Client: The target is chicken Wnt-1: VNNSGRWWGIINVASSTNLLTDSGSVQLVLEPGLQLLSRKQRRLIRQNPGILHSVSAGLQSAVRECQWQFRNRRWNCPTSQGPNIFGKIVNRGCRETAFIFAITSAGVTHSVARSCSEGSIESCTCDYRRRGPGGPDWHWGGCSDNIDFGRLFGREFVDSSEKGRDLRFLMNLHNNEAGRMTVFSEMRQECKCHGMSGSCTVRTCWMRLPTFRAVGDVLKDRFDGASRVIYGNKGSNRASRVELHHLEPENPAHKPPSPHDLVYFEKSPNFCTYSGKMGTAGTAGRACNSSSPGLDGCELLCCGRGFRTRTQRVTERCNCTFHWCCHVSCLNCTNTQVLHECL

The starting minibinder is: MYLPFLIEMEDRDGNEYDGAVQIYLDENDVFSPSMTVDVFIFDEDDEELAELGNSEGERHPDLDFRVEVLSDDRLRIELVYRGETYEAVFEL

In silico complex, binder last:
């Protein structure tokens, strides 16, 4: 029994596994965490010893990146300790939902691909398919990150819970793929020179995953440019699987979304005020910049409700002096900070 | 709001099915007796075996379901597929 996105809650179970961690065996005996996974997901975990840790680590990276990218927005990617870590917004089809699906899919793909190169997963290794001369003064070697395994596992694992015949199903699958494609498209070639005198006479190169920050930056740009979509030519036909693959832009004058674009079908809820029904935390209590006209500014962030100003004293080490013979001496400096918080 | 839920099914012979339950909520985004519920049965290869909804009096020879609203945020669905009964409770 699963709600969409409930499986992401394994990050809370993985956090509780600090009692015991062996090469993935602890992950296999964690009955509560396995109940968050679908039957197909559990099968994939059993077939790939060690991979559950990588999936959990990828989701943790996605959460941190989501919170970073939205730190100055009214919706700042809030999470909870329960199994529904992103809350009710994942049950909507808004732009924020699109980002969550893309960044989590990217996180799993990225982490699994990296774990193959690190040897953490028994069923995959570095990508050794690139071999031999690459150019006049360099050749393929080292350990390329295994993006093909990461993308394949990511598709099978992440998409397995998205079953149905509705627009939400199509949107979630599309955004999951956009996340995976971003990891792939941002890969870079990395090289190492051989030589003692600083001469780079022979280079060995391999393909390296992007930083996850780079992935987040690209997906945030896609969030800013996301396309609102509708069903294309929906009939009353009840049995055709082909009809579930048609997404069209809401404005027919717009180009169809590319596979890299994020898509959504409904407007975002009002993030200004708390609503248990809508799953919004509101902006009350958020720190804001009273001198900024931008999104982090108190006028916009607090939605015109105003803000409270308070002062606090902060003590930190300052005026550190390095004495070359192995001594560092610092003073304690006290500064008064002015803080503005939304009402 | 349109919510998908999943009931994992296994019959006495070990055949695995997925019961996809799709619920359209009204403007209040709560479970209600008047909500639209559609049920789809998929096999292990994600091929659709059956479909039934509550909106038009449709019938299927192998599939039936019942819905009980427990509260504005909790719902019970009972599925009967090929003579075997499956039940789950869903929460918003």
């Amino acid at each position: 029994v699963n709600n969409s996105g409930r499986w992401w809650g394994i990050i809370n179970v993985a956090s509780s596994t600090n009692l015991l961690t062996d090469s993935g065996s602890v992950q296999l005996v964690l009955e509560p965490g396995l109940q968050l996974l679908s039957r197909k997901q559990r099968r994939l975990i059993r077939q790939n010893p060690g991979i559950l840790h990588s999936v959990s680590a990828g989701l943790q990276s996605a959460v941190r990146e989501c919170q970073w990218q939205f730190r100055n927005r009214r919706w700042n990617c809030p999470t909870s300790q329960g199994p529904n870590i992103f809350g009710k917004i994942v049950n909507r089809g808004c732009r924020e939902t699109a980002f969550i699906f893309a960044i989590t899919s990217a996180g799993v793909t990225h982490s699994v691909a990296r774990s193959c190169s690190e040897g953490s997963i028994e069923s995959c290794t570095c990508d050794y398919r690139r071999r031999g001369p690459g150019g006049p003064d360099w050749h393929w070697g080292g350990c390329s990150d295994n993006i093909d395994f990461g993308r394949l596992f990511g598709r099978e694992f992440v998409d397995s819970s998205e079953k149905g015949r509705d627009l939400r199903f199509l949107m979630n699958l599309h955004n999951n793929e956009a996340g995976r494609m971003t990891v792939f498209s941002e890969m870079r070639q990395e090289c190492k020179c051989h030589g003692m005198s600083g001469s780079c006479t022979v280079r060995t190169c391999w393909m390296r995953l992007p930083t996850f920050r780079a992935v987040g930056d690209v997906l945030k740009d896609r969030f800013d440019g996301a396309s609102r979509v509708i069903y294309g030519n929906k009939g009353s036909n009840r049995a055709s699987r082909v009809e579930l693959h048609h997404l069209e832009p809401e404005n027919p004058a717009h180009k169809p979304p590319s596979p890299h674009d994020l898509v959504y079908f409904e407007k975002s809820p009002n993030f200004c005020t708390y609503s248990g029904k809508m799953g919004t935390a509101g902006t009350a209590g958020r720190a804001c910049n009273s001198s900024s006209p931008g999104l982090d500014g108190c006028e916009l962030l607090c939605c015109g409700r105003g803000f409270r100003t308070r002062t606090q004293r902060v003590t930190e080490r300052c005026n550190c002096t390095f004495h070359w013979c192995c001594h560092v001496s610092c003073l304690n400096c006290t500064n008064t900070q002015v803080l503005h918080e939304c009402l | 709001m349109y919510l998908p839920f999943l009931i994992e099914m296994e019959d006495r012979d070990g055949n695995e099915y997925d019961g996809a339950v799709q619920i359209y909520l009204d403007e209040n985004d709560v479970f209600s007796p008047s909500m639209t519920v559609d049920v789809f049965i998929f096999d292990e290869d994600d091929e659709e075996l059956a479909e039934l909804g509550n909106s038009e009096g449709e019938r299927h020879p192998d599939l039936d379901f019942r819905v009980e609203v427990l509260s504005d945020d909790r719902l019970r669905i009972e599925l009967v597929y090929r003579g075997e009964t499956y039940e789950a409770v869903f929460e918003l």

What is the site like?

Consultant: It is largely basic, with target Arg39, Arg42, Arg43, Lys88 and Asn91 on helices and a loop that includes Lys163, Arg165 and Asp166. All structures and outcomes here are computed, not measured.

Client: Binder loop residue Glu58 forms a salt bridge with target Arg238. Is E58Q predicted to bind more or less avidly than the start?

Consultant: About equally avidly. Gln58 makes no lasting contact, so the bridge seems dispensable. The start remains the current lead.

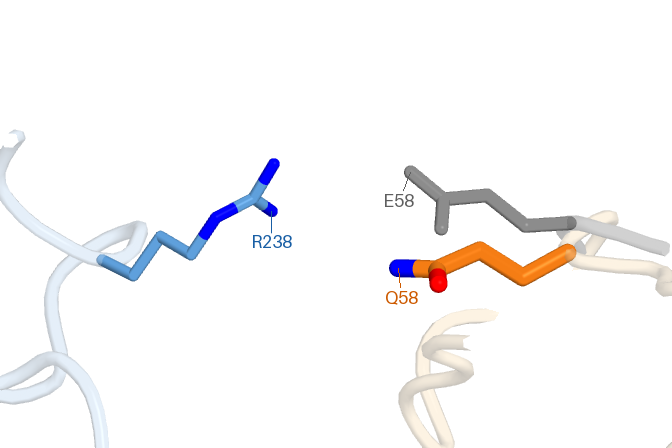
E58Q beside target Arg238, with the old side chain gray, the new one orange and target residues blue. Dashes in these pictures mark polar contacts in a single prediction; a bond that most other predictions lack is treated as absent in the text.

Client: Binder Glu48 packs and pairs with target Arg165, while binder Glu51 grazes target Arg238. Should E48D with E51K bind more tightly or loosely?

Consultant: Neither; predicted binding is about level. The shorter Asp48 keeps the salt bridge, which may suffice, and Lys51 finds no steady partner.

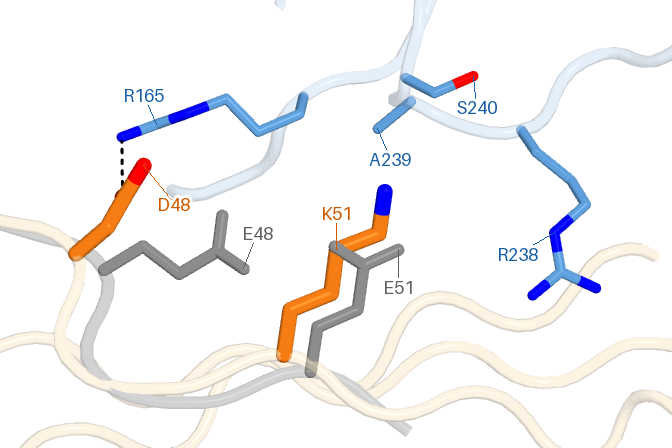
E48D and E51K with target Arg165, Arg238, Ala239 and Ser240.

Client: Binder Asp18, on strand 2, bridges target Arg39 and Lys163, and binder Phe90 rests on target Val1. Is D18A with F90V an upgrade or a downgrade?

Consultant: A large predicted downgrade, with no reliable binding pose. Losing an acid between two bases is a plausible cause, though the two mutations are not separated.

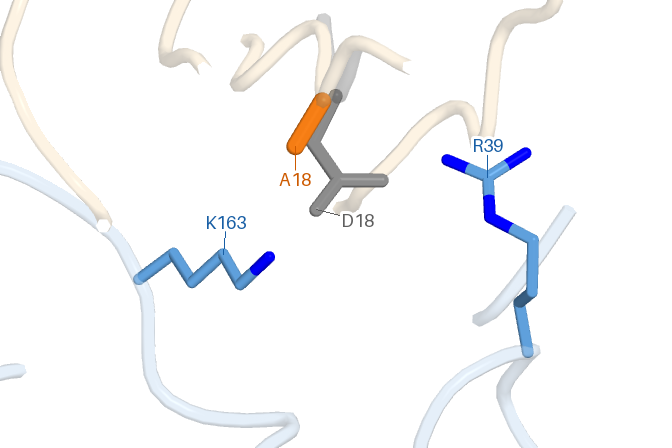
D18A laid onto the earlier design's pose, with target Arg39 and Lys163.

Client: E51G removes that lightly touching glutamate on binder strand 4. Does it bind more or less avidly?

Consultant: About equally, as modelled. Gly51 has no steady contact, and binder Gln22 gains a hydrogen bond to target Arg165's backbone. Position 51 appears to contribute little.

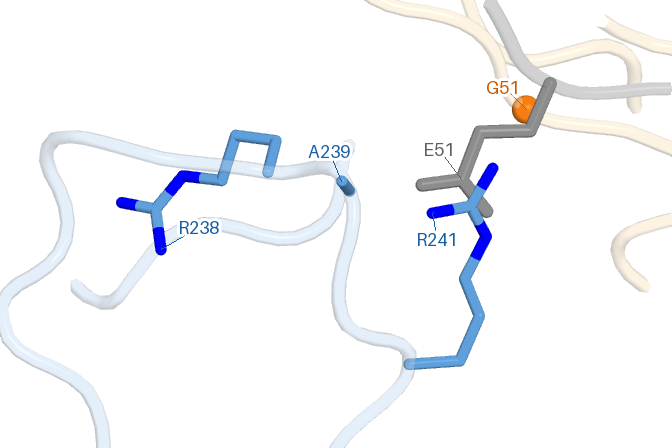
E51G with target Arg238, Ala239 and Arg241.

Client: D18N alone turns the acid between target Arg39 and Lys163 into an amide. Tighter or looser?

Consultant: Looser, by prediction, and the binder cannot be placed with confidence. Asparagine is nearly the same size, so the charge probably matters.

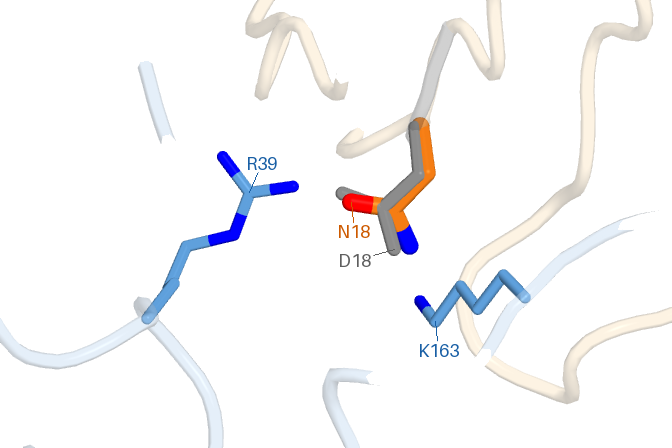
D18N superimposed on the earlier pose, with target Arg39 and Lys163.

Client: Binder Glu8, on strand 1, lies against target Ser38 and Arg39, bonds to the latter's backbone and pairs with target Arg42. Binder Glu56 has no stable contact. Is E8T with E56R an upgrade or a downgrade?

Consultant: A steep computed downgrade, without a dependable pose. Threonine lacks glutamate's reach and charge, but Arg56 also makes the binder less negative, so either could be responsible.

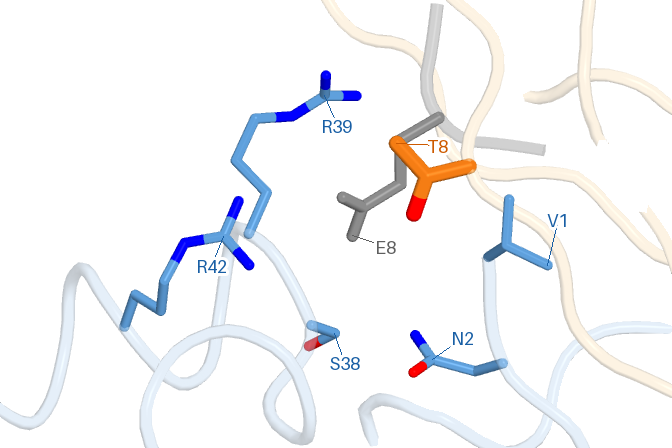
E8T laid onto the earlier pose, near target Ser38, Arg39 and Arg42.

Client: Binder Glu16, on strand 2, pairs with target Arg39 and Arg43. Does E16K bind more or less avidly?

Consultant: Far less avidly in the prediction, with no trustworthy pose. Both arginines would likely repel a lysine.

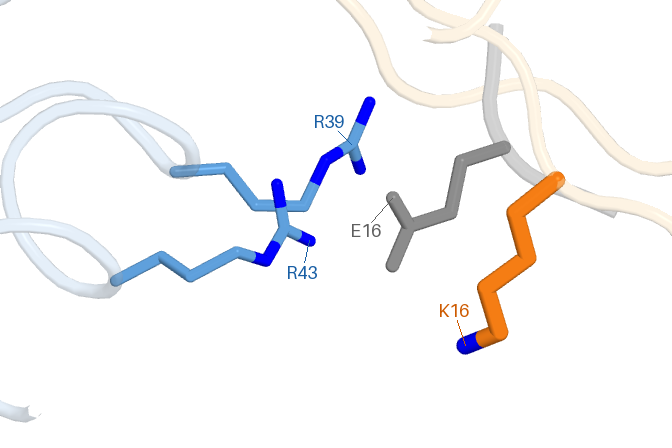
E16K overlaid on the earlier pose, with target Arg39 and Arg43.

Client: Binder Tyr2, on strand 1, leans on target Asp166. Is Y2D expected to bind more tightly or loosely?

Consultant: More loosely, and its placement is uncertain. It probably sacrifices packing while putting one acid next to another. Even a basic site has acidic spots.

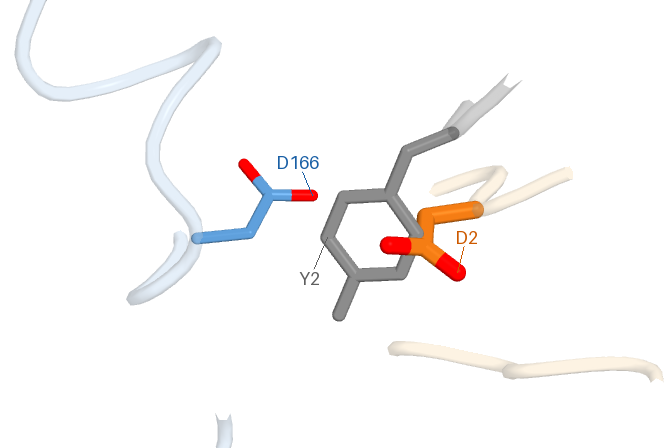
Y2D with target Asp166.

Client: Is Y2I, at that same contact, an upgrade or a downgrade?

Consultant: A predicted sideways move. Ile2 still meets target Asp166, although binder Asp18 and Glu48 lose some packing. A bulky neutral residue seems sufficient, and the start is still the current lead.

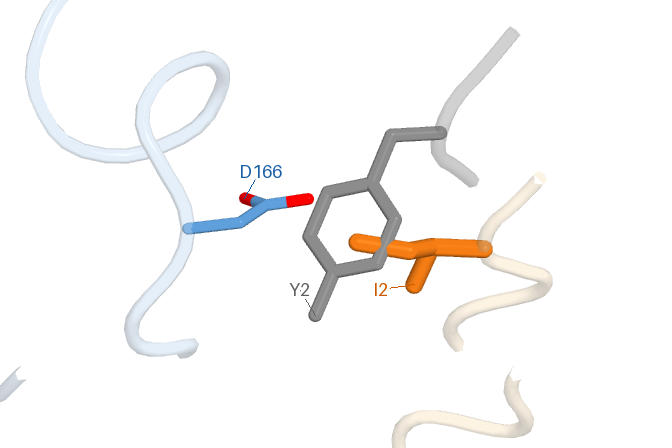
Y2I with target Asp166.

Client: Next door, binder Leu3 sits against target Asn91. Does L3Y bind more or less avidly?

Consultant: Far more avidly, as computed, and it becomes the current lead. Tyr3 keeps that contact, while binder Met1 and Asp29 gain packing and a salt bridge, respectively, with target Lys88. Binder Pro4 leaves target Arg168. The larger, polar-tipped ring may seat this end better.

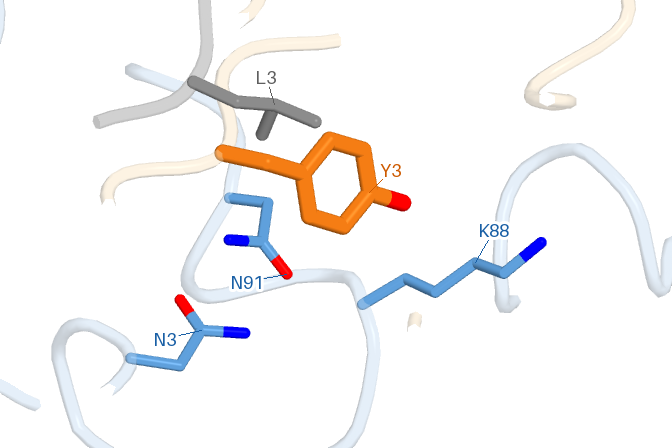
L3Y with target Asn3, Lys88 and Asn91.

Client: On that lead, D18I replaces the acid bridging target Arg39 and Lys163. Tighter or looser?

Consultant: Much looser by prediction, with no convincing pose. Like alanine and asparagine, isoleucine cannot form those salt bridges, which again points to charge.

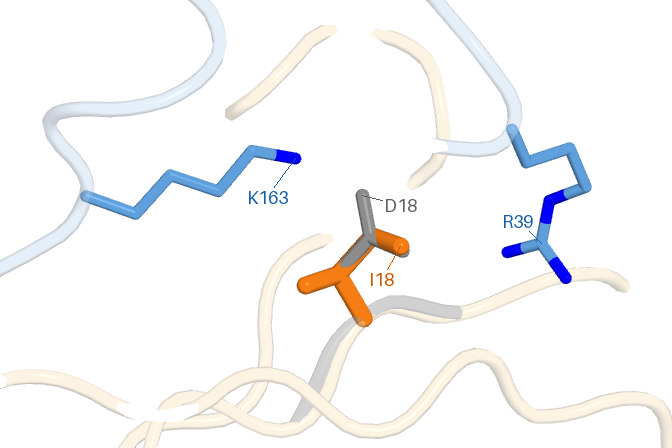
D18I laid onto the earlier pose, with target Arg39 and Lys163.

Client: Binder Pro4 now touches target Ser4, and binder Gln22, on strand 2, skims the target loop from Lys163 to Asp166. Is P4Q with Q22K an upgrade or a downgrade?

Consultant: A predicted upgrade, and both are kept. Gln4 pairs backbone to backbone with target Ser4 and hydrogen-bonds to the backbones of target Ser161 and Lys163. Lys22 bonds to that lysine's backbone too, and forms a salt bridge with target Asp166. Replacing proline frees a backbone NH, and lysine complements the acid; either or both could help.

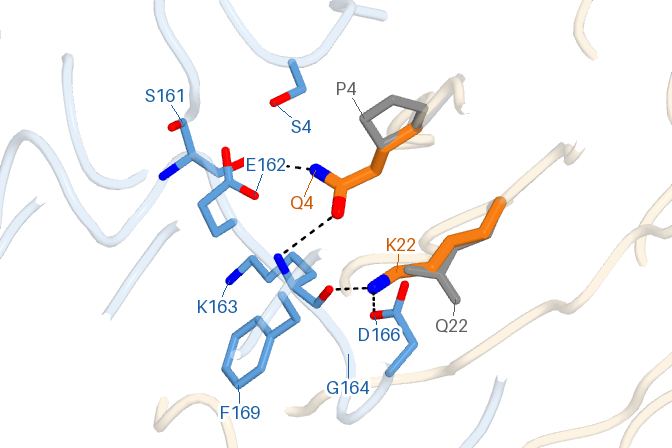
P4Q and Q22K near target Ser4, Ser161, Lys163 and Asp166.

Client: Binder Tyr3 contacts target Asn91, and binder Glu16 pairs with target Arg39. Does the Y3D, E16L mutant bind more or less avidly?

Consultant: Far less avidly, as modelled. Asp3 trades packing for a hydrogen bond to Asn91, and Leu16 touches Arg39 without a salt bridge. Binder Met1 and Tyr2 lose contacts with target Arg92 and Asn91, respectively. The missing ring, the missing charge or both may be to blame.

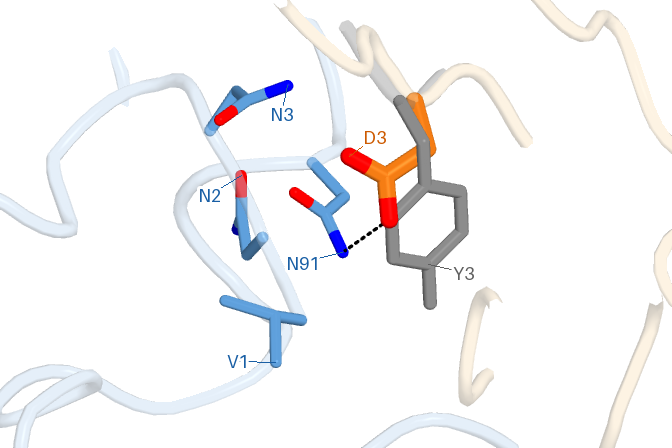
Y3D with target Val1, Asn2, Asn3 and Asn91.

Client: Binder Phe42, on strand 3, presses on target Lys163 and Gly164. Is F42S tighter or looser?

Consultant: Tighter in the prediction, so it joins the current lead. Ser42 only brushes Lys163. Binder Glu8 gains a bridge to target Arg39 as binder Glu16 loses its own, binder Glu44's backbone bonds to target Arg43, and binder Lys22 loses some packing. Removing bulk may let the binder settle differently.

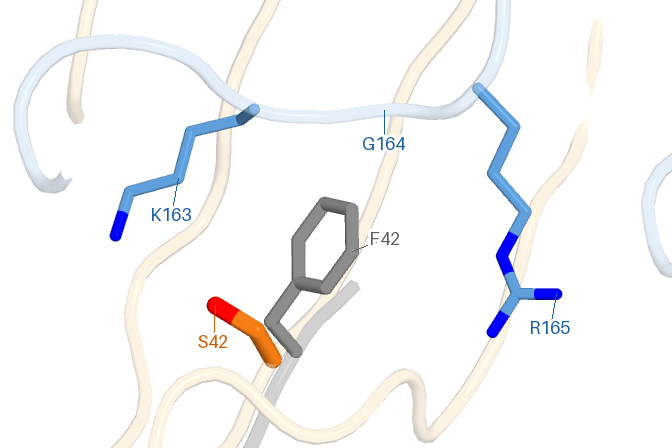
F42S with target Lys163, Gly164 and Arg165.

Client: Y3F removes the hydroxyl from the ring against target Asn91. Upgrade or downgrade?

Consultant: A computed downgrade. Phe3 still touches Asn91, and binder Glu16 regains its bridge to target Arg39. The hydroxyl appears useful, but the contacts do not show why.

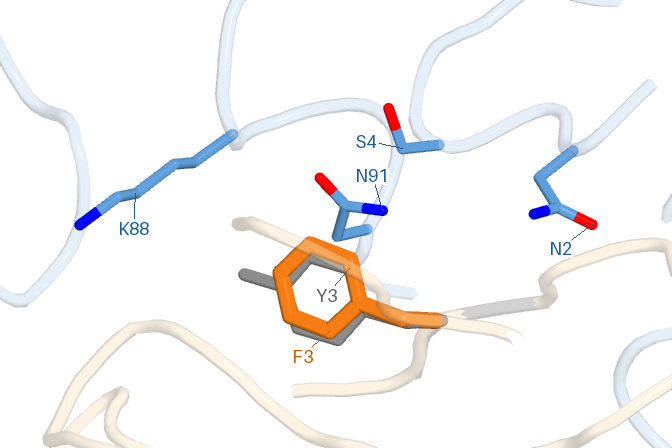
Y3F with target Asn2, Ser4, Lys88 and Asn91.

Client: Binder Asp38, on strand 3, has no regular target partner. Does D38L bind more or less avidly?

Consultant: About equally, by prediction, so it is not kept. Leu38 reaches target Arg238 and binder Tyr24 engages target Arg168, but extra contacts need not bring a gain.

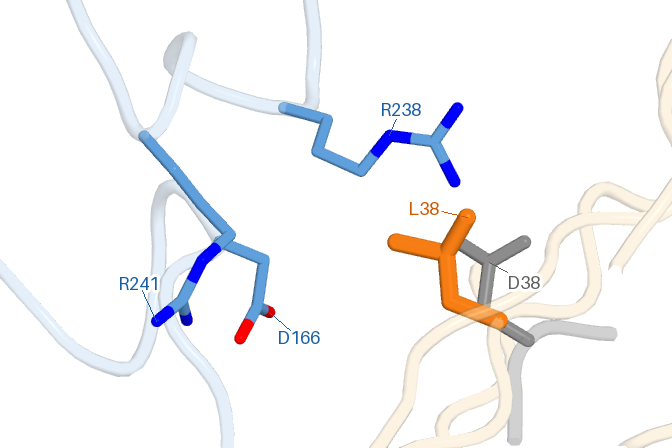
D38L with target Asp166, Arg238 and Arg241.

Client: Binder Phe90, on strand 7, now scarcely reaches target Val1. Is F90Y tighter or looser?

Consultant: Neither; it is expected to bind about as well and is not adopted. Tyr90 stays marginal, which likely explains the tolerance, although target Arg39 switches its bridge from binder Glu8 to Glu16.

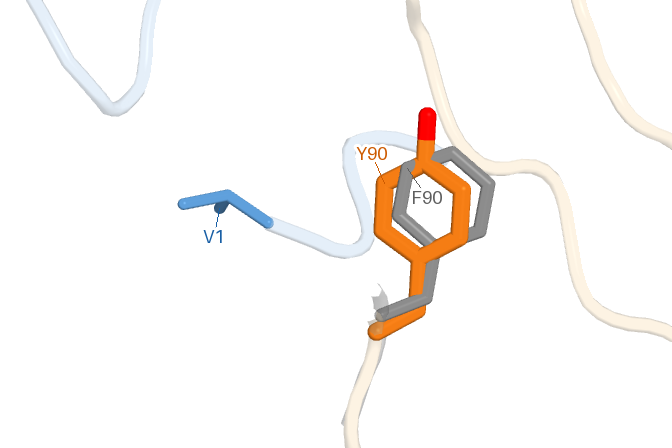
F90Y with target Val1.

Client: Which design comes out best overall?

Consultant: The one carrying L3Y, P4Q, Q22K and F42S, predicted to bind far better than the start, with a confident interface: MYYQFLIEMEDRDGNEYDGAVKIYLDENDVFSPSMTVDVFISDEDDEELAELGNSEGERHPDLDFRVEVLSDDRLRIELVYRGETYEAVFEL

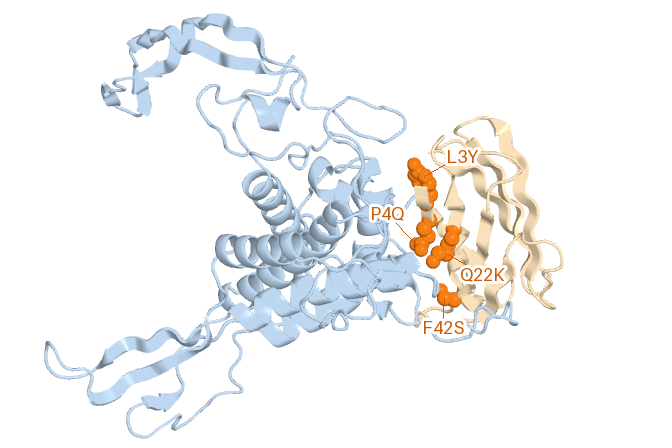
The final complex, with the target pale blue, the binder pale orange and side chains that differ from the start as orange spheres.

Client: What does this target want from a binder?

Consultant: The predictions favor acids facing target Arg39, Arg42 and Lys163: most clearly binder Asp18, and probably Glu8 and Glu16. Along binder strand 1, they favor a bulky neutral residue at position 2 and tyrosine at 3, against target Asn91. At the target loop around Lys163 and Asp166, they favor binder Gln4 and Lys22 as a pair, and a small serine over phenylalanine at 42. Binder positions 38, 48, 51, 58 and 90 each tolerate some change. They argue against neutralizing position 18, putting lysine at 16 or aspartate at 2, and removing Tyr3's hydroxyl.